Student: What is the starting design, and how does it sit on its target?

Tutor: It is a nanobody, and the predictions cannot place it confidently on the target, a bacterial DUF559 domain-containing protein. All structures and binding effects here are computed, and none has been tested by experiment.

Student: For reference, the target sequence is: MSRLASQFERLWALHRGPALTKEVTFYPGRRFRFDYAHQAINGFKAAIELDGGVFVGGRHSRGMGQVRDAEKGRLAAYSGWNVIHFTSKCLTLENIKQAVEWFWKKIKERA

The starting nanobody is: DVQLVESGGGLVQPGGSLRLSCAASESIASAPQNAWYRQGPGEQRELVAVILRDDLIQYADSVKGRFTISRDNAKNMVYLLMSNLRPEDTAVYYCNRDVRTPWGQGTQVTVSS

This is the structural model for those sequences.
């Protein structure tokens, strides 16, 4: 488990966020995965992506990585997924608190 | 390390009933939620029943009216009472509570004549 993933999970648990499933595939016939996802009973679908290599020439900075990320984003959107991204710089107590509150709000909404 | 152990599965006829149990190694009252998931062959785990924080209970439409989730905080147990079982309920059933808790081995429920 990466350092970023450990930090995310600690903060999510600290704020008592809803359960998340890890490494979730979302599109038949493709190998795209979300780092974390929640699919609520009322139809709300949200995913969390931890973008650990964004700032220092990681996979997401290379041209082919950017093409795959764009396709993943489009397919997620067409499939009804709300995708939330965190980088190391924005993985903070306040931002996680805000995300947790949003998840609980959406999970409790009537369909 | 929180550990969850599922039990109570088995082979049952359509229309039958089973009660699944989830034993937790730590207090279930401190968990942000207590949930049952199931996973059929070749499928991803799906949420079927949950006790949310604030004790709100939700069920998937496919099990509503047939399944009942409950808990016993004194015994650190979460239960799923399944009634009027159908062949499509055949799956491995898992309990879970938060993002840091590893999945257990699950308990197999098979509904067939």
């Amino acid at each position: 488990m990466s350092r970023l993933a450990s930090q995310f999970e600690r903060l999510w648990a600290l704020h008592r966020g809803p359960a998340l499933t890890k490494e979730v595939t979302f599109y038949p016939g493709r190998r795209f995965r979300f780092d974390y996802a929640h699919q609520a009973i009322n139809g709300f679908k949200a995913a969390i992506e931890l973008d650990g290599g964004v700032f220092v020439g990681g996979r997401h900075s290379r041209g082919m990585g950017q093409v795959r990320d764009a396709e993943k984003g489009r397919l997620a959107a067409y499939s009804g997924w709300n995708v939330i991204h965190f980088t190391s710089k924005c993985l903070t107590l306040e931002n996680i608190k805000q995300a947790v509150e949003w998840f609980w709000k959406k999970i409790k909404e009537r369909a | 390390d929180v550990q969850l152990v599922e039990s109570g599965g088995g082979l049952v006829q359509p229309g039958g009933s089973l009660r699944l149990s989830c034993a937790a190694s730590e207090s279930i009252a401190s968990a942000p939620q207590n949930a049952w998931y199931r996973q059929g062959p070749g499928e991803q785990r799906e949420l079927v029943a949950v006790i949310l924080r604030d004790d709100l209970i939700q069920y998937a439409d496919s099990v509503k009216g047939r399944f009942t989730i409950s808990r016993d905080n004194a015994k650190n147990m979460v239960y799923l009472l399944m009634s009027n079982l159908r062949p499509e309920d055949t799956a491995v059933y898992y309990c879970n509570r938060d993002v840091r808790t590893p999945w257990g081995q699950g308990t197999q429920v098979t509904v067939s004549s």

Tutor: Numbering is sequential along each chain, without an antibody scheme. Residues belong to the nanobody unless we assign them to the target.

Student: Trial 1 is Arg53Lys, in CDR2. What does the arginine touch?

Tutor: Without a reliable pose, we cannot say. The variant ranks lower and is just as hard to place, so exchanging these positive side chains offers no apparent benefit.

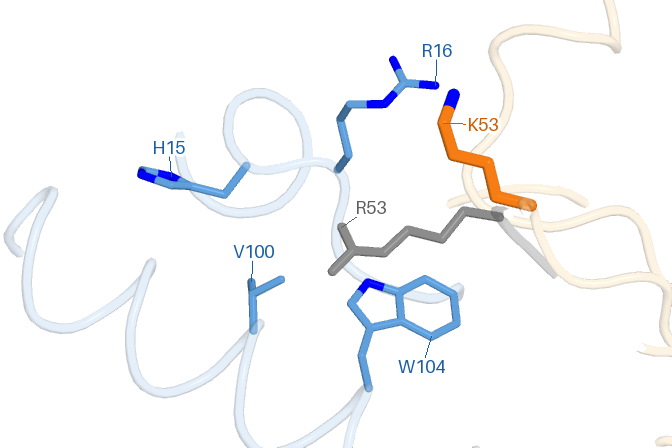
Arg53Lys near target Arg16 and Trp104, with the old side chain gray, the new one orange and target residues blue. The close-ups each come from a single predicted structure, whose polar contacts are dashed; some don't hold up in repeat predictions, and the text doesn't count them.

Student: What about trial 2, Asp98Gly in CDR3?

Tutor: Asp98 has no assignable contacts either, and the predicted effect is negative. The pose remains uncertain, leaving the cause open. The starting design stays.

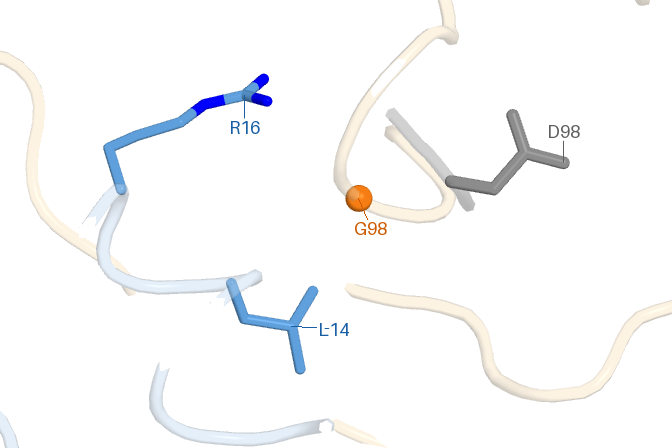
Asp98Gly near target Leu14 and Arg16, with the old binder laid onto the new pose.

Student: Trial 3 edits the same unplaced arginine with Arg53Tyr. How does it fare?

Tutor: It ranks higher and becomes the best design so far. A pose emerges in which Tyr53 packs against target Trp104 and Lys108 and hydrogen-bonds to that lysine. The ring probably suits the tryptophan and the lysine's hydrocarbon stem, while avoiding the charge repulsion that arginine or lysine might meet.

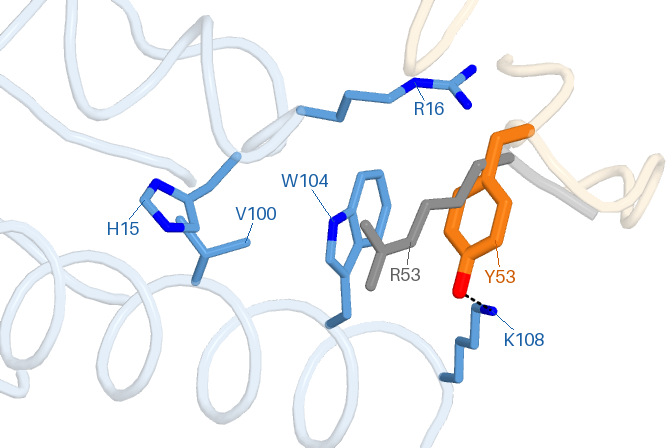
Arg53Tyr with target Arg16, Trp104 and Lys108.

Student: Trial 4 is Tyr53Ser/Arg97His. Tyr53 has those contacts, and Arg97 in CDR3 only grazes target Ala19. What happens?

Tutor: The design ranks far worse and cannot be placed reliably. Serine keeps a hydroxyl but lacks the ring's surface and reach. That may matter, though the histidine could also contribute.

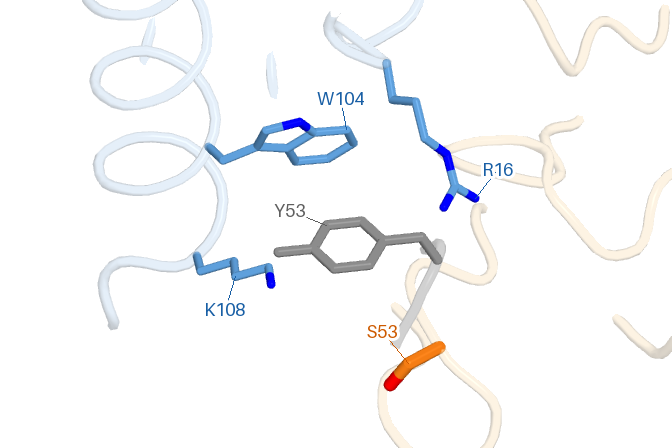
Tyr53Ser near target Trp104 and Lys108, with the variant laid onto the earlier pose.

Student: And trial 5, Tyr53Gly alone, at that site against target Trp104 and Lys108?

Tutor: The modelled interface deteriorates sharply, with no dependable pose left. This isolates position 53 and suggests that the tyrosine side chain anchors the nanobody. Tyr53 stays.

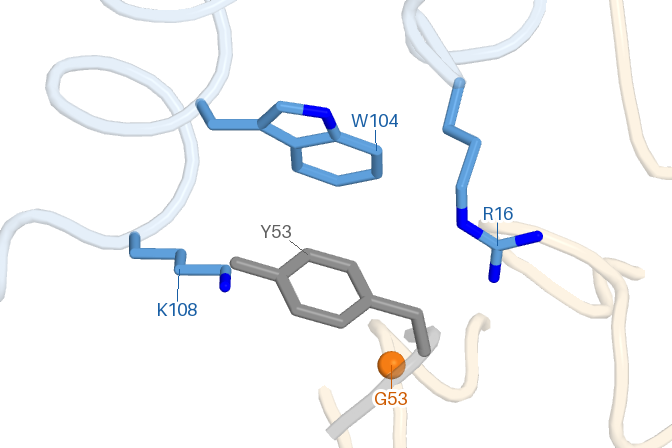
Tyr53Gly with target Arg16, Trp104 and Lys108.

Student: Trial 6 is Leu52Phe. Where is the leucine?

Tutor: It lies in CDR2, also against target Trp104 and Lys108. The edit ranks lower. Phe52 keeps those partners and reaches target Ile107, while Leu56 gains packing on target Lys108. The added contacts don't explain the decline, though a rigid ring may fit awkwardly here.

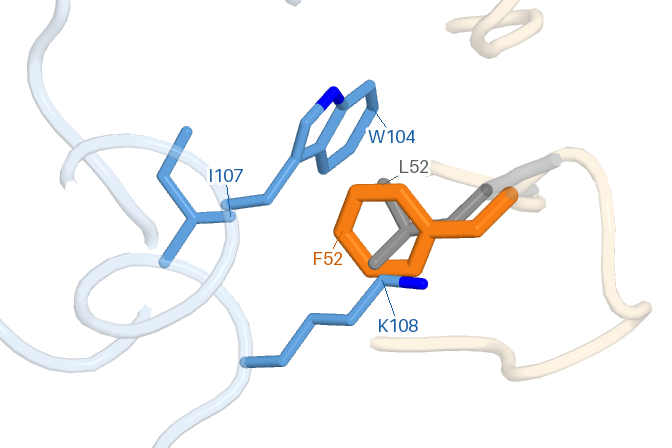
Leu52Phe with target Trp104, Ile107 and Lys108.

Student: What do the old residues do in trial 7, Ser30Asn/Val99Ile?

Tutor: Ser30 in CDR1 makes a backbone hydrogen bond to target Arg16. Val99 in CDR3 rests against target Glu9, Trp12, Leu20 and Tyr36. The modelled interface improves, and both edits carry forward. Asn30 keeps the backbone bond, and Ile99 adds target Phe8 and Ala13 to valine's partners, although Arg100 loses its packing on target Glu9. Isoleucine's extra carbon plausibly fills this largely hydrophobic patch better, but neither edit is tried alone.

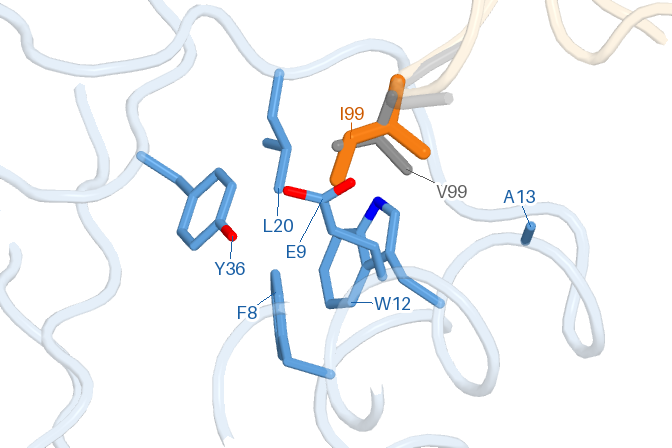
Val99Ile with target Phe8, Glu9, Trp12, Ala13, Leu20 and Tyr36.

Student: Trial 8 is Ile57Tyr, at a CDR2 position with no consistent target contact. What follows?

Tutor: The ranking is essentially unchanged. Tyrosine finds no lasting partner either, which probably explains the indifference. Ile57 is kept.

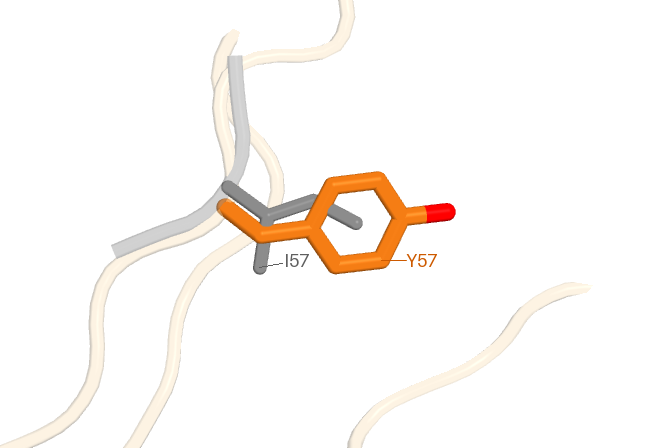
Ile57Tyr, with no target residue close enough to be drawn.

Student: How about trial 9, Pro32His?

Tutor: Pro32, in CDR1, lies against target Arg16 and Trp104. The predicted effect is strongly negative, and the pose becomes uncertain. Proline is compact and restrains the backbone, so a larger, polar histidine may spoil both the fit and the loop's shape.

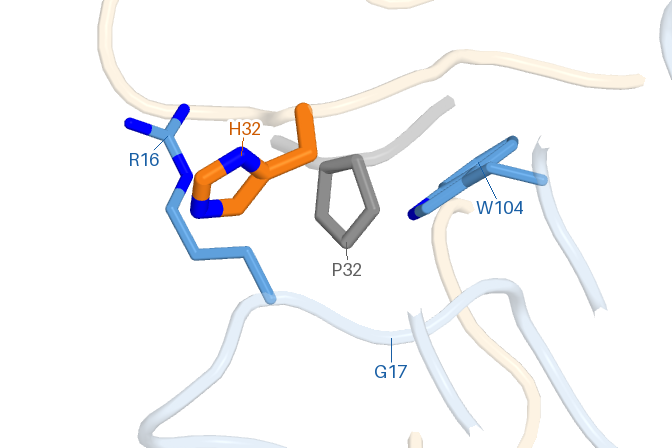
Pro32His near target Arg16, Gly17 and Trp104, with the variant laid onto the earlier pose.

Student: Trial 10 is Ile99Tyr, in the patch that includes target Phe8, Trp12, Leu20 and Tyr36. How does a ring do there?

Tutor: It ranks much lower, with no trustworthy placement. The site accommodates valine and isoleucine, so tyrosine is probably too bulky, or its hydroxyl lacks a partner.

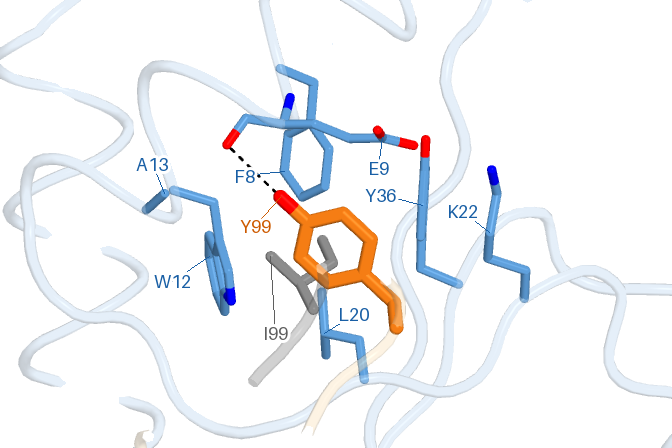
Ile99Tyr with target Phe8, Trp12, Leu20 and Tyr36.

Student: In trial 11, Tyr59Gln replaces a CDR2 residue that just brushes target Ile41. What is the result?

Tutor: It ranks worse. Glutamine brushes the same residue, and Ala31 gains a backbone hydrogen bond to target Arg16, so the contacts don't account for the drop. Tyr59 remains.

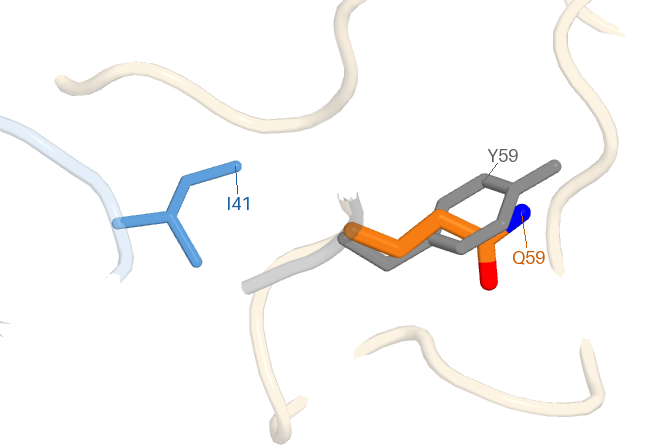
Tyr59Gln with target Ile41.

Student: Trial 12 is Leu52Ile, again at the leucine against target Trp104 and Lys108. Does branching matter?

Tutor: The design ranks better and is now the best design so far. Ile52 has the same partners, while Pro32 gains packing on target Gly17. Since phenylalanine ranks below leucine and isoleucine above it, shape seems to matter more than bulk. Branching nearer the backbone may let the neighbouring loop settle closer.

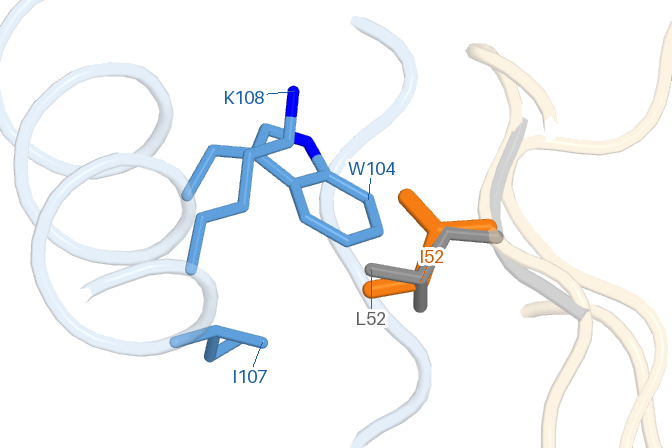
Leu52Ile with target Trp104, Ile107 and Lys108.

Student: What about trial 13, Asp98Ile?

Tutor: In this pose Asp98 makes only glancing contact with target Ala19. The variant ranks far lower and has no reliable pose. So faint a contact doesn't explain that. Glycine also ranks lower here, so aspartate may support the loop that presents residue 99.

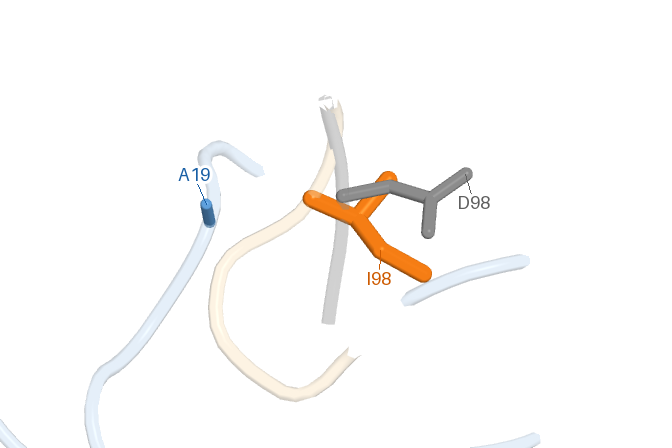
Asp98Ile near target Ala19, with the variant laid onto the earlier pose.

Student: Trial 14, Tyr53Val, replaces the tyrosine that packs on target Trp104 and Lys108 and hydrogen-bonds to the latter. How does it compare?

Tutor: The modelled interface deteriorates greatly. Valine only skims target Arg16 and Lys108, and the tryptophan packing and hydrogen bond are gone. Hydrophobicity alone appears insufficient without tyrosine's reach and polar tip.

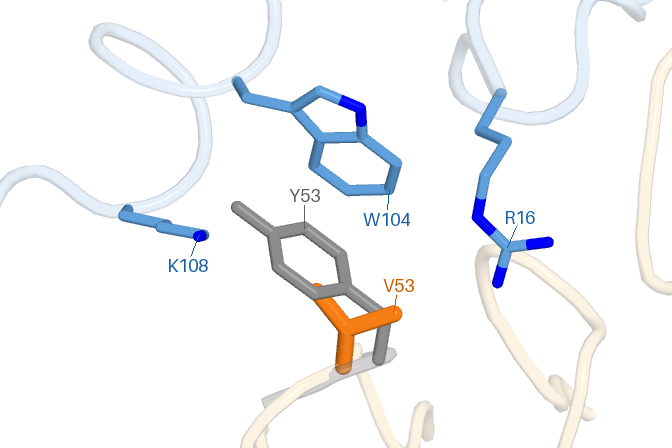
Tyr53Val with target Arg16, Trp104 and Lys108.

Student: Trial 15 is Ala31Val/Tyr59Phe. What do those positions contact?

Tutor: Ala31 in CDR1 lightly touches target Arg16, and Tyr59 does likewise with target Ile41. The pair ranks much worse and cannot be confidently placed. Valine might crowd CDR1, or the missing hydroxyl might matter, as glutamine at 59 also ranks lower. This trial cannot separate the two.

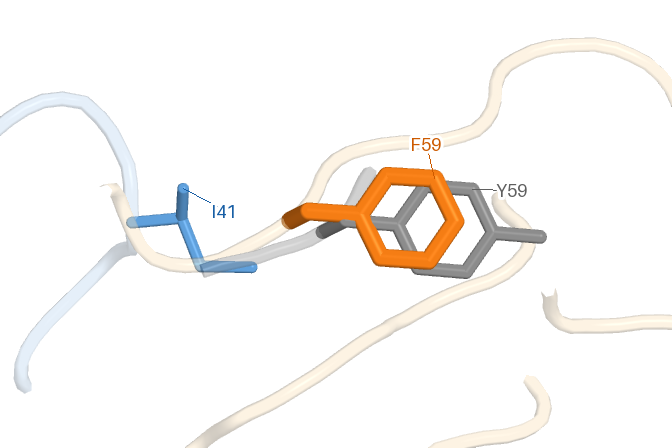
Tyr59Phe with target Ile41.

Student: And trial 16, Gln33Met/Leu56Tyr?

Tutor: Gln33 in CDR1 rests on target Ala19, and Leu56 in CDR2 on target Lys108. The predicted effect is large and negative. Met33 adds target Pro18, and Tyr56 packs on target Lys108 and hydrogen-bonds to its backbone. However, Tyr53 loses its packing and hydrogen bond with that lysine, and Asp54 loses its salt bridge to it. The new ring may disrupt a better arrangement, though the methionine's role is unresolved.

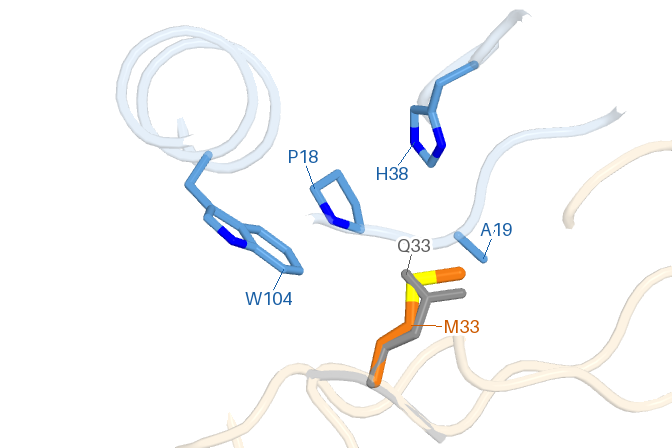
Gln33Met with target Pro18, Ala19, His38 and Trp104.

Student: Trial 17 repeats Ile99Tyr, now with Ile52 present. Ile99 still contacts the patch around target Trp12 and Leu20. What happens this time?

Tutor: It again ranks far worse, without a dependable pose. The change in CDR2 apparently does nothing to make room for tyrosine here, and Ile99 stays.

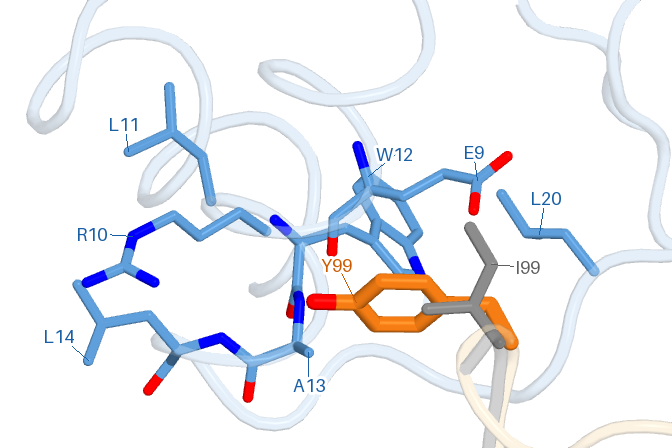
Ile99Tyr near target Glu9, Trp12, Ala13 and Leu20, with the variant laid onto the earlier pose.

Student: Which design is best overall?

Tutor: The one from trial 12, carrying Ser30Asn/Leu52Ile/Arg53Tyr/Val99Ile. It ranks far higher than the start, though its predicted interface is only moderately confident.

Its sequence is: DVQLVESGGGLVQPGGSLRLSCAASESIANAPQNAWYRQGPGEQRELVAVIIYDDLIQYADSVKGRFTISRDNAKNMVYLLMSNLRPEDTAVYYCNRDIRTPWGQGTQVTVSS

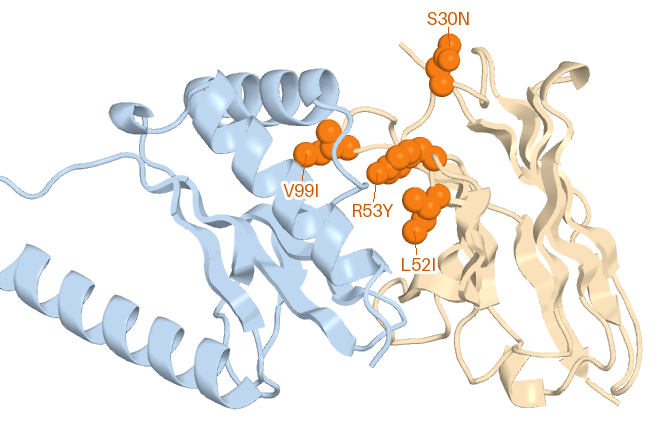
The final complex, with the target pale blue, the binder pale orange and side chains that differ from the start as orange spheres.

Student: So what does this target want from a binder?

Tutor: The predictions favor a close fit at two helical sites. At target Trp104 and Lys108, they favor tyrosine at 53, for its ring and hydrogen bond, beside a compact, branched isoleucine at 52. Asp54 pairs with the lysine's charge, and Leu56 packs against it. At the patch formed by target Phe8, Glu9, Trp12, Ala13, Leu20 and Tyr36, they favor a branched aliphatic residue at 99, with Arg100 alongside on target Ala13.

CDR1 covers the target loop from Arg16 to Ala19 through the backbone at 30, Gln33 and Pro32, where proline is preferred to histidine. Leu47 and Gln58 meet target Ile41, Gln58 hydrogen-bonds to the backbone of target Ile107, and Gln44 hydrogen-bonds to target Thr25, though no trial probes these residues.

The predictions disfavor small or positive side chains at 53, phenylalanine at 52, tyrosine at 99, and new contacts that cost the existing ones with target Lys108. They also favor keeping Asp98 and Tyr59, even though both make little contact with the target.